Side-chain recognition between a helical minibinder and UvrY

The target was the response regulator UvrY from an unclassified Variovorax, possibly a single domain of it: MTTPDLRPGPRLRVVLVEDDPALSARFAQLLRALDGAELAFTASTDADASAWLDAHPHGWDLALIDVFLASGHGFRVLRHCQHRAPGQKVVMMSNYDRDPMRQRALDAGADAFFEKATQLEELIAFCVAHRR

The starting binder had 72 residues: MSEKEKLQKLIEELKKELKEAVKEARKMKDKEKVKEAVSYMNMLLDALEEAGDKEGYEYYKKYRAKIKKELQ

Predicted complex (target, then binder):
Amino acid sequence: MTTPDLRPGPRLRVVLVEDDPALSARFAQLLRALDGAELAFTASTDADASAWLDAHPHGWDLALIDVFLASGHGFRVLRHCQHRAPGQKVVMMSNYDRDPMRQRALDAGADAFFEKATQLEELIAFCVAHRR
Amino acid sequence: MSEKEKLQKLIEELKKELKEAVKEARKMKDKEKVKEAVSYMNMLLDALEEAGDKEGYEYYKKYRAKIKKELQ
Repeated sequence: MTTPDLRPGPRLRVVLVEDDPALSARFAQLLRALDGAELAFTASTDADASAWLDAHPHGWDLALIDVFLASGHGFRVLRHCQHRAPGQKVVMMSNYDRDPMRQRALDAGADAFFEKATQLEELIAFCVAHRR
Repeated sequence: MSEKEKLQKLIEELKKELKEAVKEARKMKDKEKVKEAVSYMNMLLDALEEAGDKEGYEYYKKYRAKIKKELQ
């Protein structure tokens, strides 16, 4: 016996914190091409990201945060995510696979760390697979 | 390790990373390396403020201004 479930599957709501507009645009295109995900917000500074996250504590499922920002840094944004719900994931990213930043991000409470140039599709697929 | 000791360890690690990031930014004259160095400075300033290290904070605030003028 099956229980009818008429609800469409929820889309993964992604917050992107990235100050390179070309990369932000490319990521937005990637998300539109992936079924089951959407971009809820994009910020280019830690202040804008933090303000949005504070105002929308349940409006997102995945935050993708660049460690290095021209105005600010990604660890300040991560701090604003410390009391997130269990289903909300935070991934830190950088242009480099720098060992001290990877371990620091994980120690500070990030769920994962990825090199943003080569792993974005893998990351999104992973997070879509782990929605709930 | 106490929260105060963890914070002091973080400050020392950030000083090391900043020193290396500035060295690389000067060597390569690469905008991404400058961005990394500035981000490390911002991280360090946050940690110094949390630790109540007023003298360190003022020193690195001036250092940030100097490096940004030099490299940007």

The site consisted largely of target loops. The binder's second helix lay against Phe68 and its neighbours, reaching Asp19, Tyr96 and the helical residues Phe75, Arg76 and Met101, while its first helix met Pro100 and Arg104. All mutations below were in the binder; Asp19 and every residue numbered 67 or higher belong to the target. Every structure, and every rise, fall or tie in affinity, was computed rather than measured.

Step 1. Leucine 10 to glutamate and glutamate 13 to glutamine, in the first helix, accompanied glutamate 36 to lysine in the second. Leu10 had rested against the target's Arg104, Glu13 had formed a salt bridge with it, and Glu36 had touched Phe68 and Tyr96. The binder showed a predicted gain in affinity over the starting design, and all three mutations were kept. Glu10 and the unchanged Glu17 now paired with Arg104, which Gln13 only grazed. Lys36 retained both aromatic contacts, though near the like charge of Arg98. Two carboxylates around the arginine may have helped, but no mutation was tested alone.

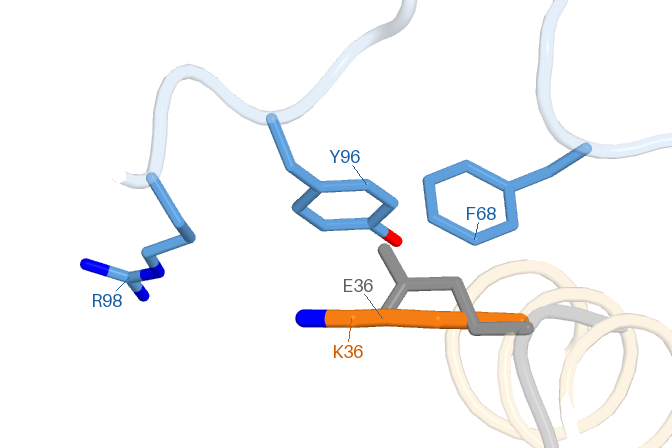
Glutamate 36 to lysine beside Phe68, Tyr96 and Arg98, with the old side chain gray, the new one orange and target residues blue. Only one of the repeated predictions is pictured each time, with dashes for its possible hydrogen bonds; the discussion ignores those that don't recur across predictions.

Step 2. The mutations were glutamate 10 to isoleucine, glutamate 32 to methionine and lysine 36 to leucine. Glu10 had paired with Arg104, Glu32 in the second helix had hydrogen-bonded to Asn95 and, through backbone, to Tyr96, and Lys36 had lain against Phe68 and Tyr96. The modelled binder became far less sticky than the best design so far, which stood. Leu36 preserved the packing and Met32 touched Asn95, but the hydrogen bonds and both Arg104 salt bridges disappeared. Nonpolar contact apparently could not replace them.

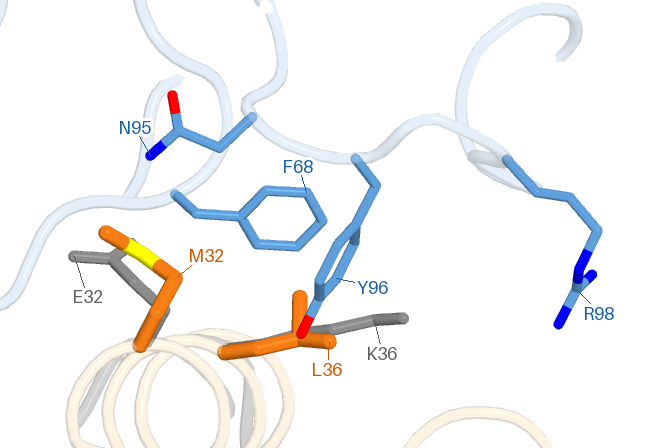
Lysine 36 to leucine and glutamate 32 to methionine, with target Phe68, Asn95, Tyr96 and Arg98.

Step 3. Lysine 35 to leucine was paired with serine 39 to methionine, both in the second helix. Lys35 had bridged to the target's Asp19 while lying along Phe68, Leu69 and Ala70; Ser39 had touched Phe68 and hydrogen-bonded to the backbone of Leu69 and Gly72. The pair seemed to hurt predicted binding severely and was dropped. No reliable arrangement of the complex emerged. Neither replacement could supply the original polar interactions, a plausible cause.

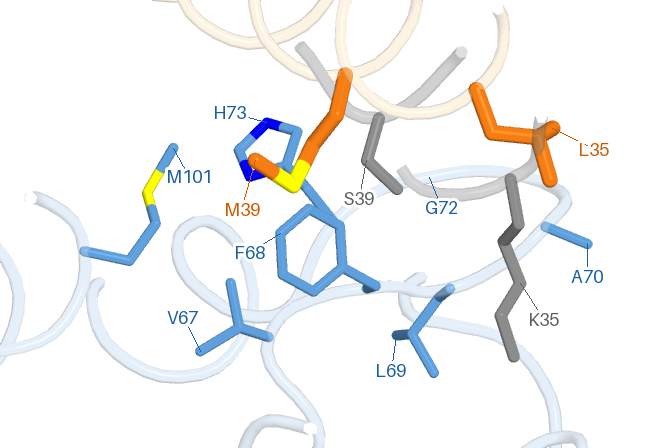
Serine 39 to methionine and lysine 35 to leucine, near target Phe68, Leu69, Ala70 and Gly72.

Step 4. Leucine 14 to tyrosine and glutamate 17 to glutamine altered the first helix, where Leu14 had brushed Arg104 and Glu17 had formed a salt bridge with it. Computed affinity was about level with the best design so far, which was retained. Tyr14 settled against the arginine, whereas Gln17 had no lasting contact. The new packing may have offset the lost ion pair, or neither may have mattered much.

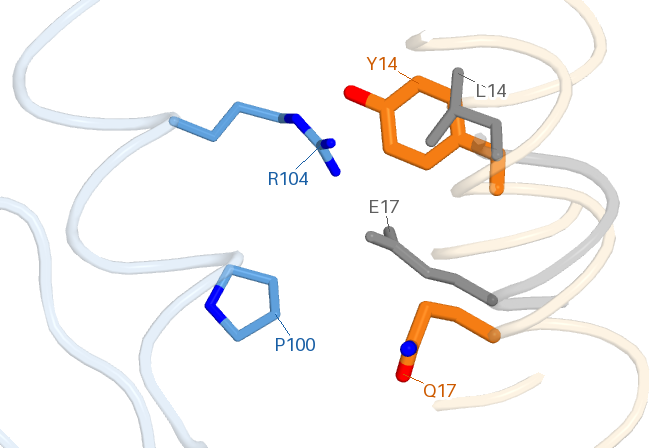
Glutamate 17 to glutamine and leucine 14 to tyrosine, with target Pro100 and Arg104.

Step 5. Glutamate 10 to tyrosine came with leucine 14 to methionine. The glutamate had paired with Arg104, which the leucine scarcely reached. The binder was predicted to be much less sticky, and the variant was set aside. Its placement on the target was uncertain, so new contacts could not be assigned. Loss of the carboxylate was a likely contributor, as in step 2.

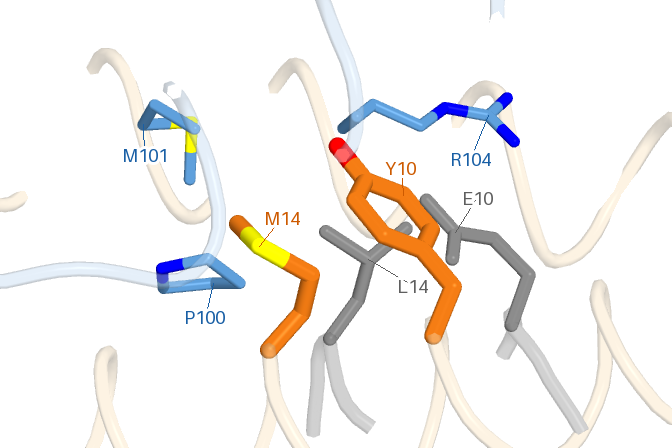
Glutamate 10 to tyrosine and leucine 14 to methionine, near target Pro100, Met101 and Arg104.

Step 6. Lysine 35 to glutamate was combined with methionine 43 to leucine. Lys35 had paired with Asp19, and Met43, farther along the second helix, had contacted Phe68, His73 and Phe75. In the calculation the mutations appeared to harm binding greatly, and neither was kept. No dependable binding mode was found. A glutamate facing the target's Asp19 would turn attraction into repulsion, and branched leucine might fit less well than flexible methionine; the two effects were not separated.

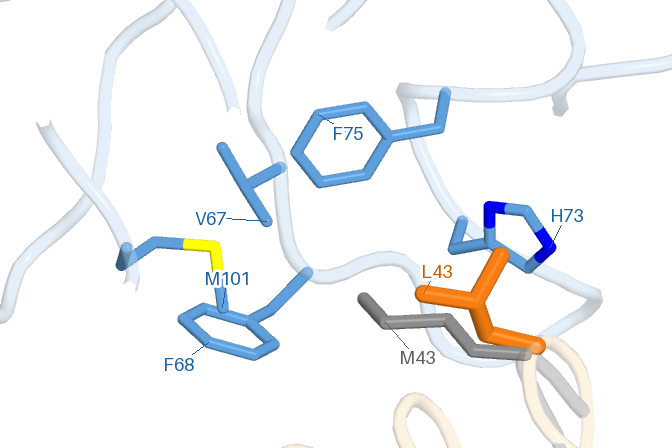
Methionine 43 to leucine, laid onto the earlier design's pose, with target Phe68, His73 and Phe75.

Step 7. Glutamate 10 to lysine and lysine 33 to glutamine replaced a partner of Arg104 and a second-helix residue that had leaned on Tyr96. The model gave a loss in affinity relative to the best design so far, which remained in place. Lys10 made no stable contact, and Gln33 only skimmed Tyr96. A positive side chain was presumably a poor neighbour for the arginine, although the reduced packing could also have counted.

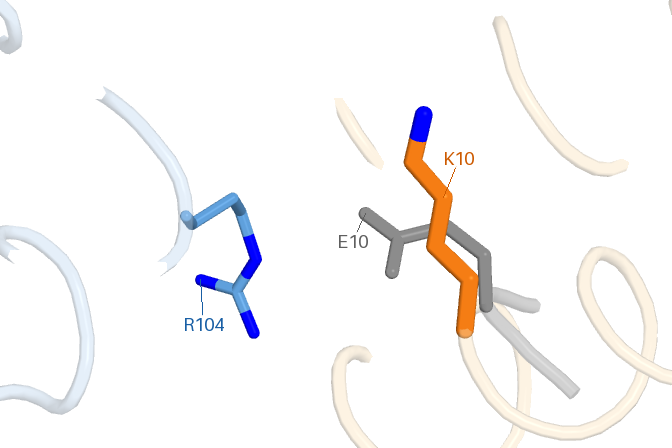
Glutamate 10 to lysine, with the target's Arg104.

Step 8. Glutamine 13 to tyrosine accompanied serine 39 to phenylalanine. Gln13 had hardly touched Arg104, while Ser39 had bonded to the backbone of the target's Leu69 and Gly72. The mutations left the binder far less sticky in the prediction and were discarded. The complex could not be placed with confidence. A phenyl ring probably crowded the loop, and it had no hydroxyl to offer the backbone.

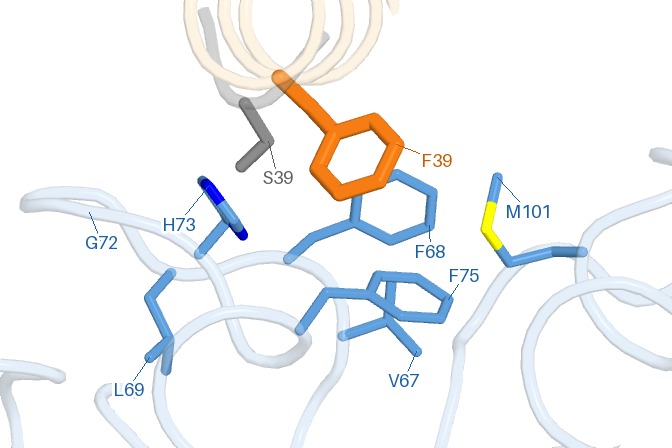
Serine 39 to phenylalanine, among target residues including Phe68, Leu69, Gly72 and His73.

Step 9. Glutamate 10 to lysine, lysine 36 to isoleucine and serine 39 to lysine were made together. The old residues had engaged Arg104, the rings of Phe68 and Tyr96, and the loop backbone, respectively. The set seemed highly damaging to computed binding and went no further. No trustworthy pose resulted. The charge reversal from step 7 now coincided with a long side chain at position 39, which may have deepened the loss.

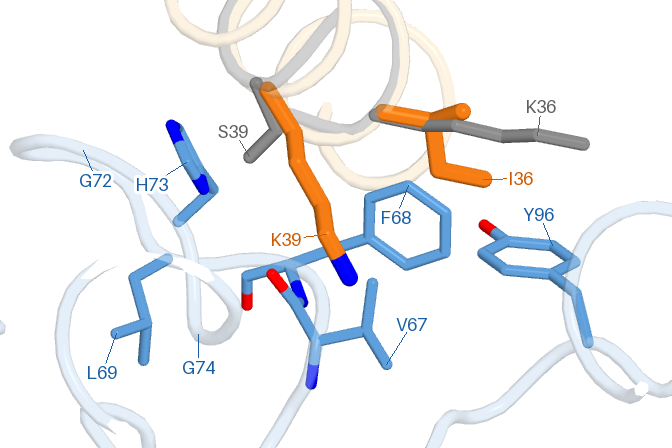
Serine 39 to lysine and lysine 36 to isoleucine, laid onto the earlier design's pose, near target Phe68, Leu69, Gly72 and Tyr96.

Step 10. Lysine 31 to proline and glutamate 32 to phenylalanine lay early in the second helix. Lys31 had no regular target contact; Glu32 had hydrogen-bonded to Asn95 and Tyr96. Predicted affinity rose, and this variant became the best design so far. Phe32 lay against both Phe68 and Asn95, while Pro31 stayed clear of the target. The ring may have repaid the lost hydrogen bonds by reaching Phe68, which methionine had not done in step 2. Proline, often comfortable at the start of a helix, could also have contributed.

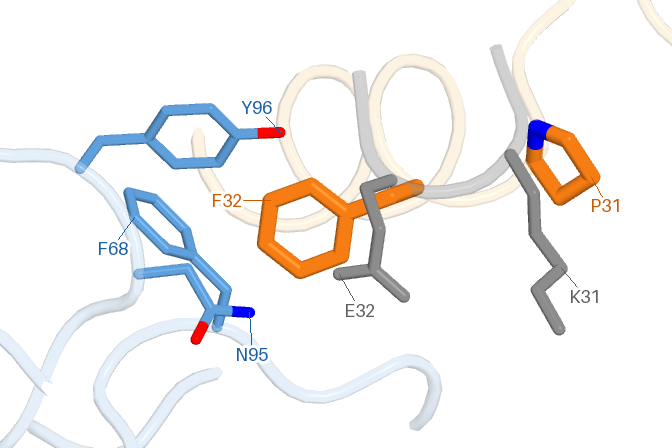
Glutamate 32 to phenylalanine and lysine 31 to proline, with target Phe68, Asn95 and Tyr96.

Step 11. Lysine 23 to glutamate, in the first helix, joined asparagine 42 to glutamate in the second. Lys23 had made no persistent contact, and Asn42 had rested on Gly72. The modelled binder became stickier, and both mutations were carried forward. Glu42 kept the Gly72 contact and added a salt bridge to the target's Arg76, already a partner of the binder's Asp46. That bridge was the likelier explanation, since Glu23 remained off the interface.

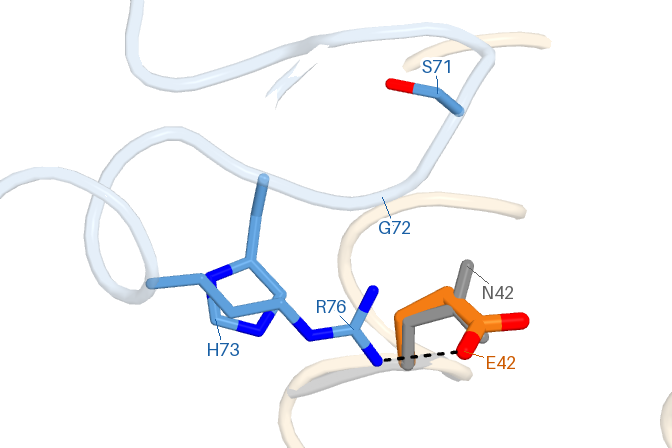
Asparagine 42 to glutamate, with target Ser71, Gly72, His73 and Arg76.

Step 12. Lysine 35 to glutamine and glutamate 42 to leucine replaced the salt-bridge partners of Asp19 and Arg76. The pair appeared to weaken predicted binding sharply and was not adopted. Gln35 kept its packing and hydrogen-bonded to Asp19 and the Phe68 backbone, while Leu42 touched only Gly72. Elsewhere, Glu10 gained packing on Arg104, but Phe32 lost both its contacts and the binder's Tyr40 lost a hydrogen bond to Asp99. Neutral side chains seemed to be poor substitutes for the two ion pairs.

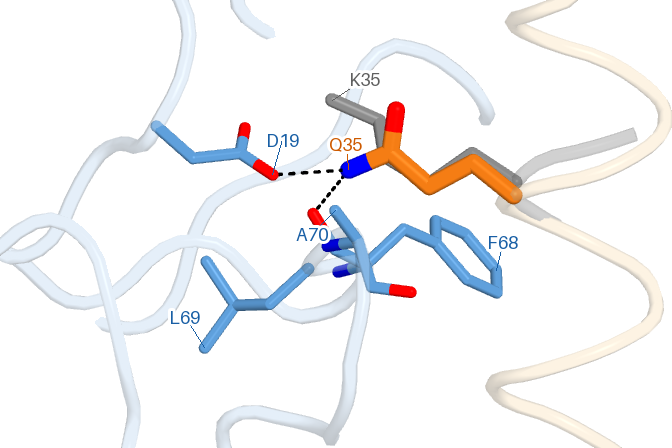
Lysine 35 to glutamine, with target Asp19, Phe68, Leu69 and Ala70.

Step 13. The mutations were glutamate 17 to aspartate, phenylalanine 32 to leucine and serine 39 to asparagine. Glu17 had paired with Arg104, Phe32 had covered Phe68 and Asn95, and Ser39 had held the loop backbone. Computed affinity fell far below that of the best design so far, which stood. No convincing complex was obtained. Even a modest polar residue may have been too large at position 39, though the shorter acid and the missing ring were also possible causes.

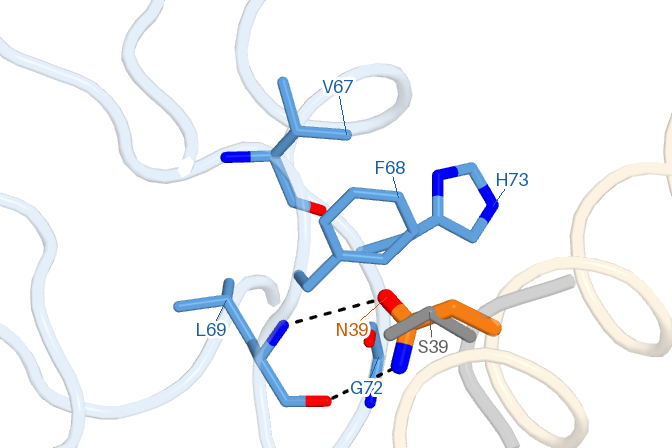
Serine 39 to asparagine, near target Phe68, Leu69, Gly72 and His73.

Step 14. Glutamate 17 to tryptophan was paired with lysine 36 to glutamate. Glu17 had bridged to Arg104; Lys36 had touched Phe68 and, in this design, formed a salt bridge with the target's Asp99. The binder was predicted to be less sticky, and the mutations were left behind. Trp17 lay on Pro100 and Met101, Glu36 retained only Phe68, and Tyr40 lost its bond to Asp99. Since removing the Glu17 charge had been tolerated in step 4, an acid near Asp99 was a reasonable suspect, though the bulk of tryptophan could not be excluded.

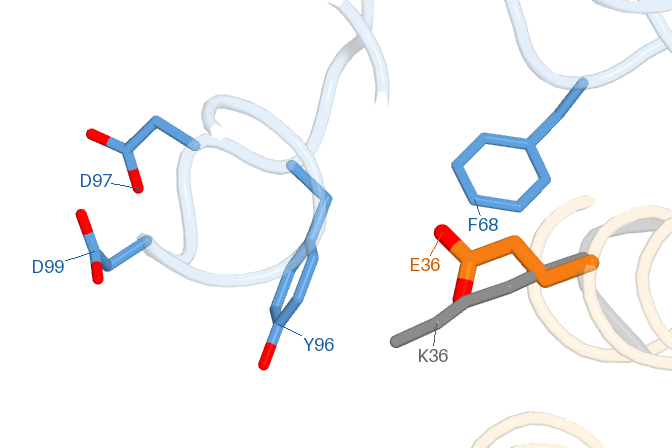
Lysine 36 to glutamate, with target Phe68, Tyr96, Asp97 and Asp99.

Step 15. Tyrosine 40 to phenylalanine came with tyrosine 59 to lysine in the third helix. Tyr40 had contacted Phe68 and Met101 and hydrogen-bonded to Asp99; Tyr59 had no consistent target contact. The pair seemed to help modelled binding, giving a new best design so far. Phe40 gave up the hydrogen bond but touched Tyr96 as well as Phe68 and Met101, perhaps sitting better among these nonpolar groups without a hydroxyl. Lys59 stayed away from the target, so contacts could not explain any part it played.

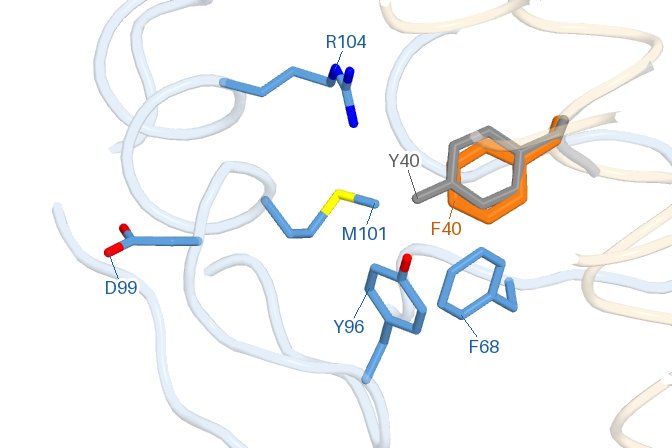
Tyrosine 40 to phenylalanine, among target Phe68, Tyr96, Asp99, Met101 and Arg104.

Step 16. Glutamine 13 to leucine, phenylalanine 40 to leucine and glutamate 42 to leucine were introduced together. Gln13 had by now rested on Pro100, Phe40 on Phe68, Tyr96 and Met101, and Glu42 had paired with Arg76. The prediction was a large loss in affinity, and the variant was rejected. Leu13 only grazed Arg104, Leu40 scarcely reached Phe68 and Met101, and Leu42 kept Gly72 without the salt bridge. Added packing by Glu10, Phe32 and Met43 apparently failed to make up for the missing ring and charge.

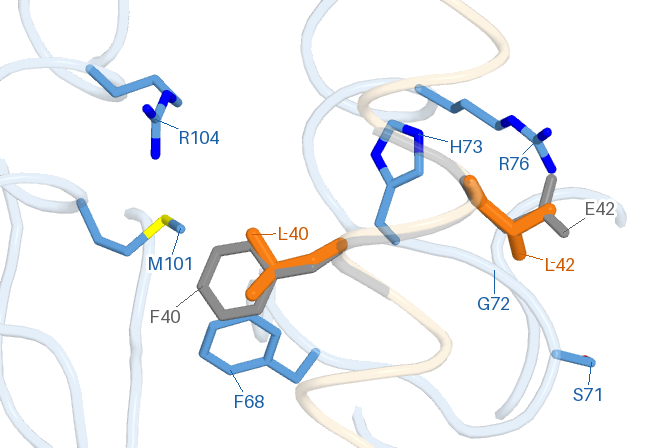
Glutamate 42 to leucine and phenylalanine 40 to leucine, near target Phe68, Gly72, Arg76 and Met101.

The best design overall came from step 15 and combined the mutations of steps 1, 10, 11 and 15. Its interface was modelled with confidence, and it was predicted to bind far better than the starting design.

Its sequence was: MSEKEKLQKEIEQLKKELKEAVEEARKMKDPFKVKKAVSFMEMLLDALEEAGDKEGYEKYKKYRAKIKKELQ

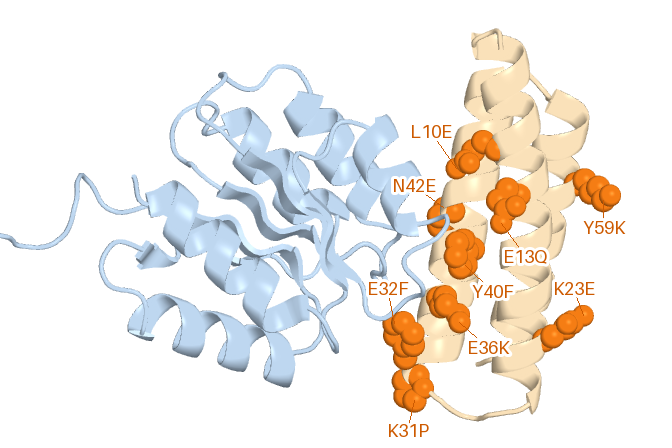
The whole final complex, with the target pale blue, the binder pale orange and the side chains that differ from the start as orange spheres.

Although mutations were only ever tested in groups, the predictions favored a consistent pattern. The binder's second helix carried most of the interface, surrounding the target's Phe68 with phenylalanines at 32 and 40 and lysines at 35 and 36, while Met43 lay on His73 and Phe75. Position 35 called for a positive charge facing Asp19, and position 39 for a small serine able to bond to the loop backbone. The target's arginines were best met by acids: Glu42 and Asp46 for Arg76, and Glu10 for Arg104, supported by the more dispensable Glu17. The predictions argued against anything larger than serine at 39, removing or reversing the charges at 10, 35, 36 and 42, and trading the rings at 32 and 40 for leucine.